# Nanobody substitutions against a DUF1016 family protein

The target was a DUF1016 family protein from Eubacteriales, possibly a single domain of it: MNDAIISLNWGIGKRLSVELTGNNKPEYGKKVVAEVSKRLEQEYGSGFDKTSISRMIKFYQEFPDFEKVATLSQQLTWSHFVEILPIQDELKRDFYAAMCMQENWSVRTLRERKKSMLYERTAISKKPEERKEE

The starting nanobody, numbered sequentially along its chain, was: EVQLQESGGGLVQAGGSLRLSCAASGSISSAFMMGWYRQAPGKQREVVAVILDDGSTGYVDSVKGRFTISRDNAKNTVYLQMNSLKPEDTAVYYCNVLFLGSSIRSEWGKGTLVTVSS

Computed backbone of the complex, before any changes:
Amino acid sequence: MNDAIISLNWGIGKRLSVELTGNNKPEYGKKVVAEVSKRLEQEYGSGFDKTSISRMIKFYQEFPDFEKVATLSQQLTWSHFVEILPIQDELKRDFYAAMCMQENWSVRTLRERKKSMLYERTAISKKPEERKEE
Amino acid sequence: EVQLQESGGGLVQAGGSLRLSCAASGSISSAFMMGWYRQAPGKQREVVAVILDDGSTGYVDSVKGRFTISRDNAKNTVYLQMNSLKPEDTAVYYCNVLFLGSSIRSEWGKGTLVTVSS
């Protein structure tokens, strides 16, 4: 179920991203997201609010390579991606995704490591292994 | 309510080919996404390939270039052509179909075993 949900969200994000790419105007993109969200919420409930749809679009934009998504989905749940997607810096985002994979972090652990600024401490230290142990 | 039945699994030597079929008991023409997933002993199920309603596809890196997903809406069937098989492809393969109709529905097949000998 979880692996199919991740694939579905990627697919929705891809389809909507293609629609947005066909129009350069930001107001068009807002209208498409709002319209899709309204229709899906009316038929399927709160899981398709504007925030969720926008998150699915962002998911595809940040992880357009399905091979990477498929690999990450072996260890990461959708909730892990929800925590990772707001991270603007690509290296920081990749760091946390890799750590979740390597260390089998729960979503709670991921949140804790983000709050303690583990990436920043690792980027400053000359011994990355020392930081990971923290 | 759509039921899925996979076929085409079996024992094959490394380097060989198999074609998996997933027959649906009803129309798949309205399916948003169809896919093949696999589960090796002691591992979590992983996505292998997906095909969207616009015909676009996605593959896990380990099978890209070797496996091809396709659909035939007239026959209500999804296929996985598997070429250049490796022992690490040994798993039970599951078909999945996702509908976005009046509710989101995920339908799974019962699986077909593929064993690749070295």

Every structure and effect reported here was computed, not measured.

## L52Q/L98F

In the starting binder, L52 of CDR2 lay against target G11, and L98 of CDR3 against target L8. Together, L52Q/L98F made the nanobody far more likely to bind, by the model, and both were kept. Q52 hydrogen-bonded to the G11 backbone, which glycine leaves accessible, while F98 covered target A4 as well as L8. Either change could have driven the gain.

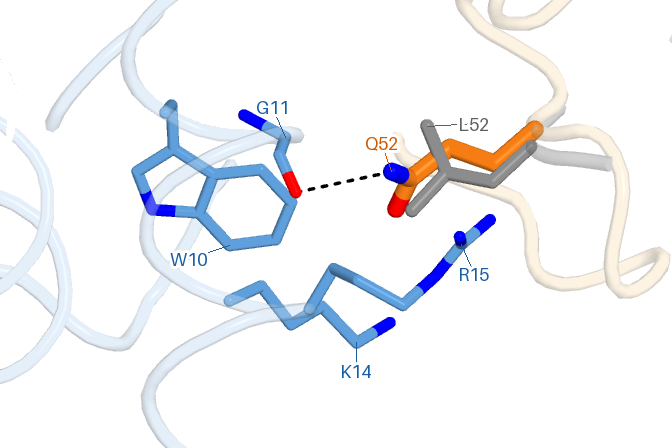
L52Q beside target W10, G11, K14 and R15, with the old side chain gray, the new one orange and target residues blue. Only one of the repeated predictions is pictured each time, with dashes for its possible hydrogen bonds; the text follows the consensus of the predictions, so the two can differ.

## F98L/S103D

This design reversed the substitution at F98, which touched target A4 and L8, and replaced S103, which grazed target Y44. It greatly underperformed the best design so far in silico and was dropped. The model could not place it reliably, so contacts offer no explanation, and the effects of the reversal and the added charge cannot be separated.

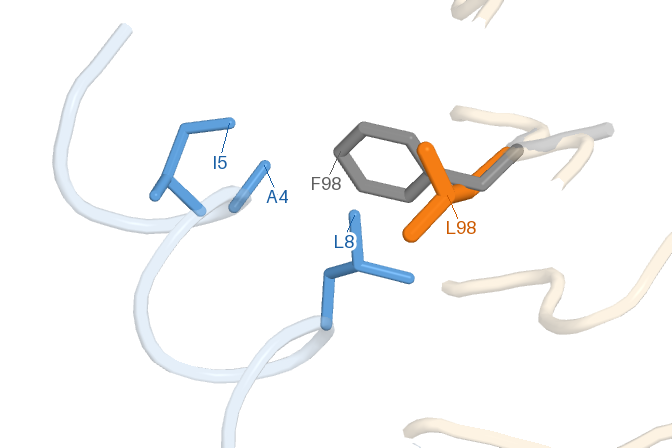
F98L near target A4, I5 and L8, with the variant overlaid on the earlier design's pose.

## F32L/Q52I

F32 in CDR1 spanned target L8, G11, I12 and R15, and Q52 bonded to the G11 backbone. With F32L/Q52I, binding was less likely by the model, and neither was retained. L32 reached only I12, while I52 touched target G11 and K14 but had no side-chain group for hydrogen bonding. Binder S56 also lost its bond to K14. Reduced coverage and lost polar contacts may both have mattered.

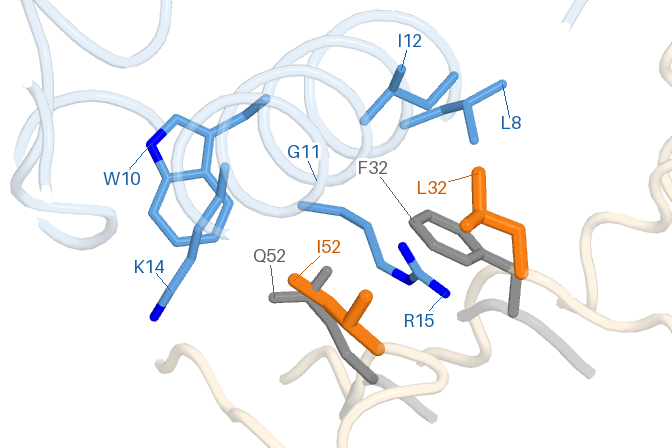
F32L/Q52I among target L8, W10, G11, I12, K14 and R15.

## F32Y/G58N

F32 again had its four neighbors on the target helix, while G58 in CDR2 only skimmed target F66. F32Y/G58N outperformed in silico and became the best design so far. Y32 retained L8, I12 and R15 and added a hydrogen bond to R15, as did Q52. N58 supplied a side chain against target W10 and F66. These additions plausibly outweighed lost contacts with target K14, A70 and Q74, though neither substitution was tested alone.

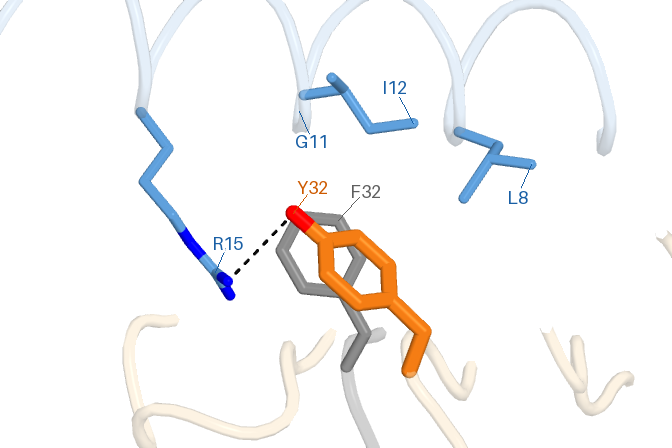
F32Y with target L8, G11, I12 and R15.

## G101T

G101 in CDR3 sat at the fringe of target E43, Y44 and G45. Threonine left the modelled chance of binding about level and was not adopted. T101 merely brushed E43, suggesting that a small side chain fitted here but had little to grip.

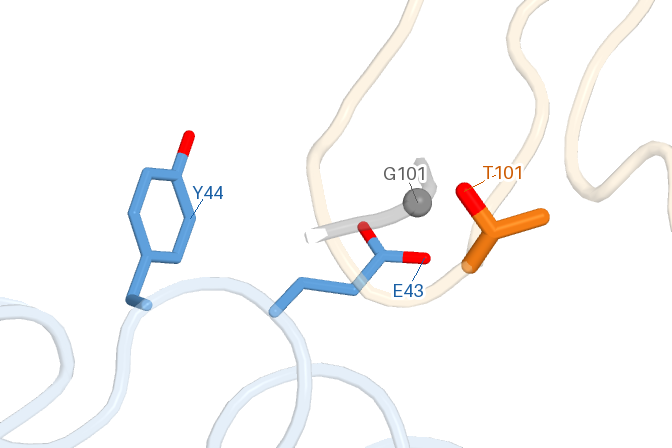
G101T near target E43 and Y44.

## D54L

D54 in CDR2 lay against target R15 and formed a salt bridge with it. Replacing it made binding much less likely, by the model, so aspartate stayed. L54 still touched R15 but could not pair with its positive charge, and the Q52 hydrogen bond to R15 disappeared too. This single substitution suggests that packing alone could not replace the polar network around the arginine.

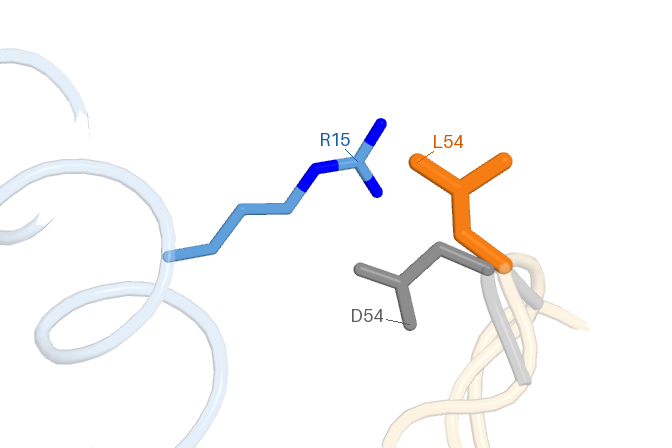
D54L beside target R15.

## G101S/I104V

In CDR3, G101 was only loosely associated with target residues 43 to 45, whereas I104 contacted target L8 and F48. The double substitution performed comparably to the best design so far in silico and was set aside. S101 remained peripheral, and the shorter V104 kept F48 but lost L8. That slight trimming of the hydrophobic contact appeared tolerable.

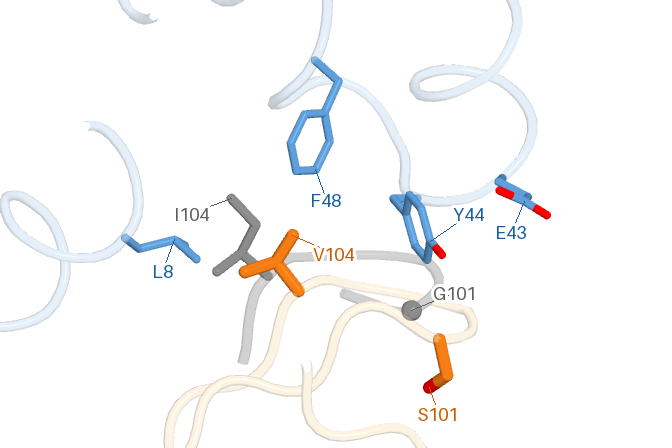
G101S/I104V with target L8, E43, Y44 and F48.

## Y59D

Y59 in CDR2 made only glancing contact with target F66. The model judged Y59D about as likely to bind, and it was not carried forward. D59 was equally marginal, probably explaining why exchanging a ring for a charge mattered so little.

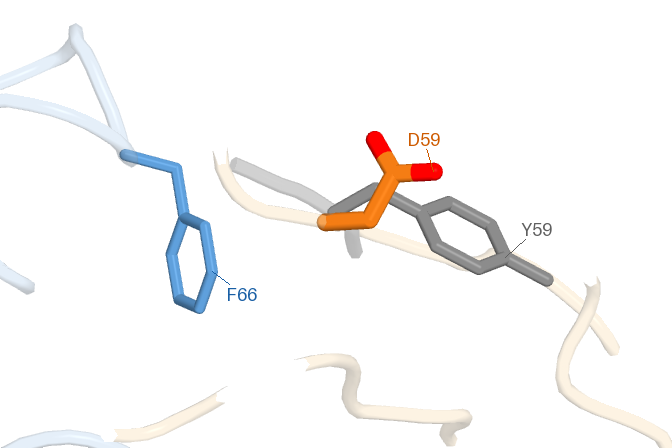
Y59D near target F66.

## Y32V/F98M

Y32 covered target L8, I12 and R15, hydrogen-bonding to the last, and F98 now touched target A4, I5 and L8. In silico, Y32V/F98M roughly matched the best design so far, which remained in place. Flexible M98 preserved all three contacts, V32 held only L8, and Q52 gained packing against R15. The tyrosine was therefore dispensable in this combination, although opposing effects may have cancelled.

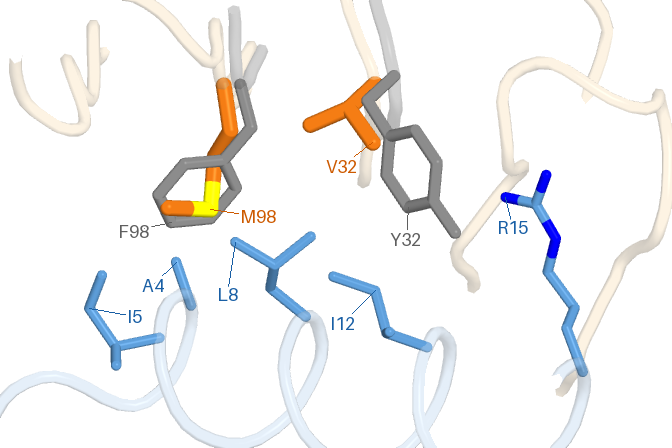
Y32V/F98M alongside target A4, I5, L8, I12 and R15.

## S106G

S106 in CDR3 scarcely reached target M1. Removing its side chain made no appreciable difference in silico, and serine was kept. G106 had no persistent target contact, consistent with a position outside the core interface. Binder Y37 gained a hydrogen bond to target S7 without evident benefit.

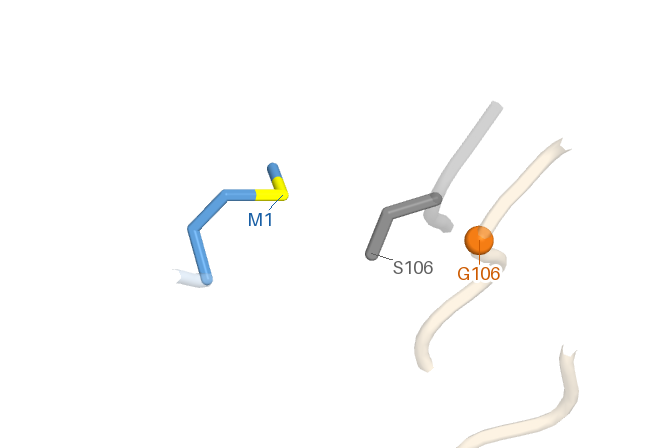
S106G near target M1.

## Y59H/L100E

Y59 bordered target F66, while L100 in CDR3 rested on the rings of target Y44 and F48. This design underperformed in silico and was discarded. H59 stayed marginal, and E100 kept Y44 but lost F48, while binder V60 and N96 picked up contacts elsewhere. Since position 59 had tolerated aspartate, a charge beside the aromatic patch was the likelier cause.

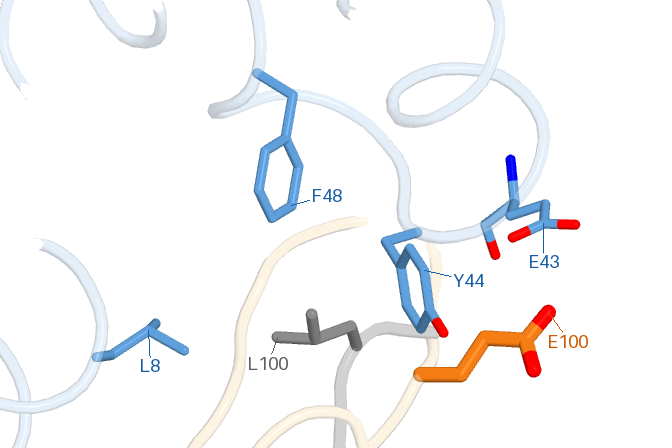
L100E with target L8, E43, Y44 and F48.

## Y32F/M33L

Y32 hydrogen-bonded to target R15, and its CDR1 neighbor M33 lay over target S7 and L8. By the model, the altered nanobody was less likely to bind, so both residues stayed. F32 packed broadly but lacked the hydrogen bond, and L33 touched the same residues as methionine. Because the V32 design had lost that bond without penalty, a poorer fit of branched leucine may have contributed, although its contacts did not show this.

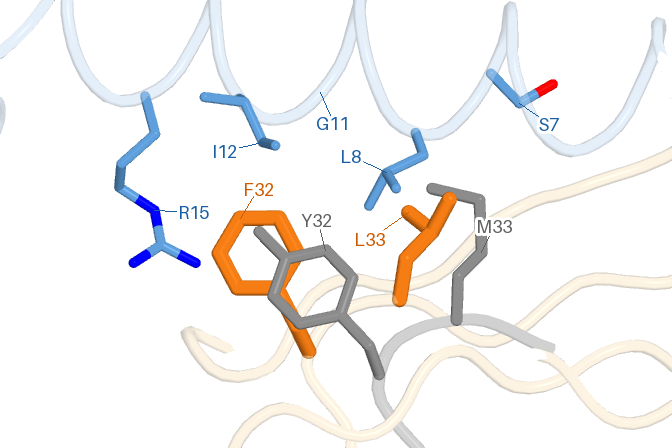
Y32F/M33L against target S7, L8, G11, I12 and R15.

## M33A/Q52Y

M33 contacted target S7 and L8, while Q52 touched target G11 and bonded to R15. M33A/Q52Y underperformed by a wide margin in silico and was not kept. No dependable binding arrangement emerged. Alanine may have left a gap, or tyrosine may have crowded the helix, but neither idea could be checked against contacts.

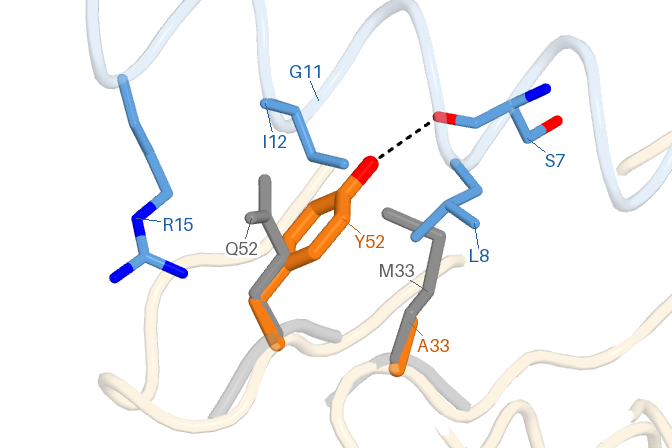
M33A/Q52Y with target S7, L8, G11, I12 and R15.

## L100P/S106G

L100 packed against target Y44 and F48, and S106 lay just within reach of target M1. The predicted likelihood of binding was essentially unchanged, and the pair was not adopted. G106 again made no lasting contact. P100 shifted to target E43, and binder G101 formed a backbone-to-backbone hydrogen bond with that residue. This alternative contact may have compensated for leaving the aromatic patch.

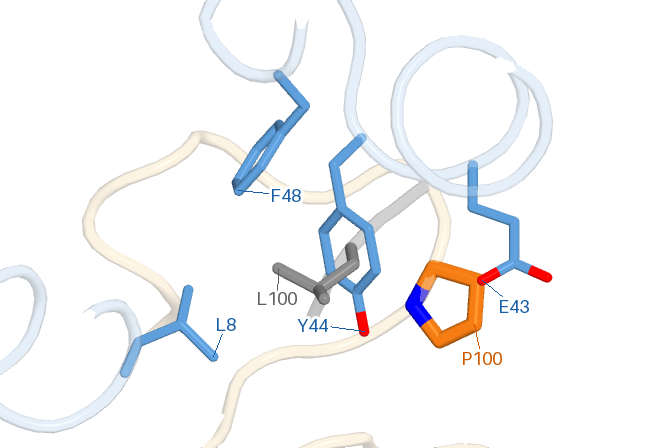
L100P near target L8, E43, Y44 and F48.

## V50Q/G101Y

V50 in CDR2 met target F66, while G101 skirted target E43, Y44 and G45. The resulting design was far less likely to bind, by the model, and was abandoned. Q50 still touched F66, but Y101 found no stable partner. A polar amide may have suited the F66 surface poorly, or tyrosine may have disturbed a loop that accepted smaller residues.

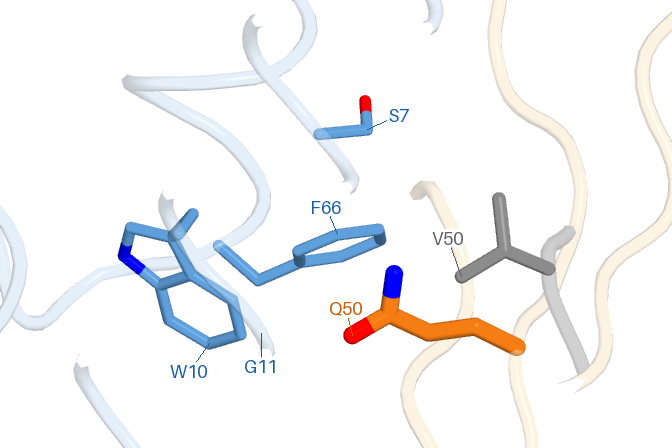
V50Q among target S7, W10, G11 and F66.

## F98V

F98 extended across target A4, I5 and L8. With valine there, the design outperformed the best design so far in silico, and the substitution was kept. V98 touched only L8, and binder Y37 gained a hydrogen bond to target S7. A compact side chain may have let the surfaces settle together better. The contacts do not fully explain the gain, since the same bond had appeared with S106G to no advantage.

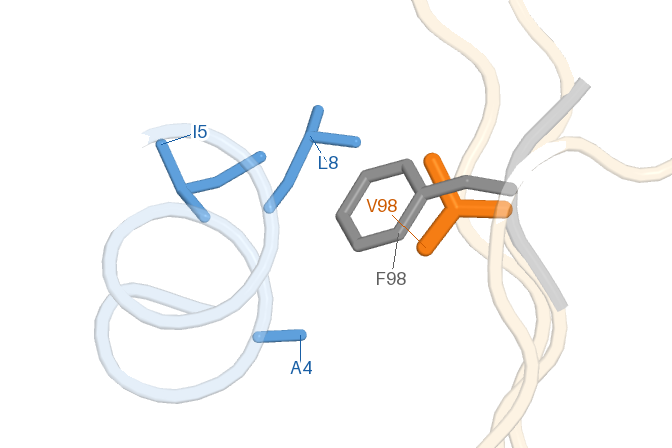
F98V beside target A4, I5 and L8.

## F32Y/L52Q/G58N/L98V

The best design overall carried these four substitutions. It had a confidently predicted interface and far outperformed the starting nanobody in silico.

Its sequence was: EVQLQESGGGLVQAGGSLRLSCAASGSISSAYMMGWYRQAPGKQREVVAVIQDDGSTNYVDSVKGRFTISRDNAKNTVYLQMNSLKPEDTAVYYCNVVFLGSSIRSEWGKGTLVTVSS

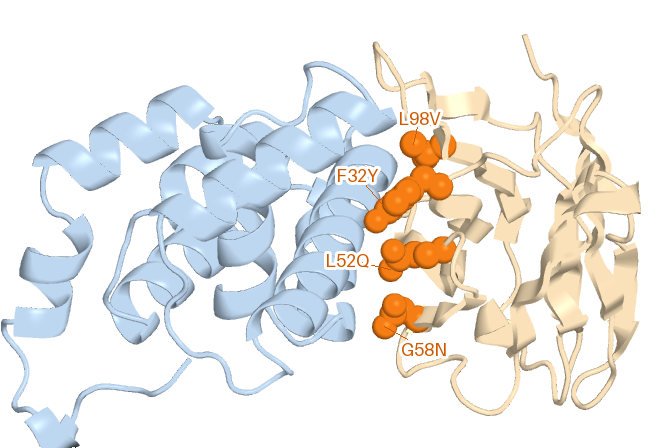
The final complex, with the target pale blue, the binder pale orange and side chains differing from the start shown as orange spheres.

## What the target wants from a binder

The predictions favor polar and acidic partners around target R15. Binder D53 and D54 supplied salt bridges, with the clearest evidence for D54, while Y32 and Q52 added hydrogen bonds. Near target L8, they favor hydrophobic packing from M33, V98, L100 and I104, with valine preferred over phenylalanine at 98. Binder V47, V50 and N58 covered target F66, and the backbone of G101 and S102 bonded to target Y44. The framework also contributed, through Y37, W108 and a salt bridge from R45 to target D3.

The firmest predicted warning is against exchanging the charge at binder position 54 for a hydrophobic group. Paired substitutions suggest further caution about replacing M33 or Q52, placing an acid at 100 or 103, making 50 polar, or adding bulk at 101. Positions 59 and 106, and small residues at 101, offered latitude but no predicted gain.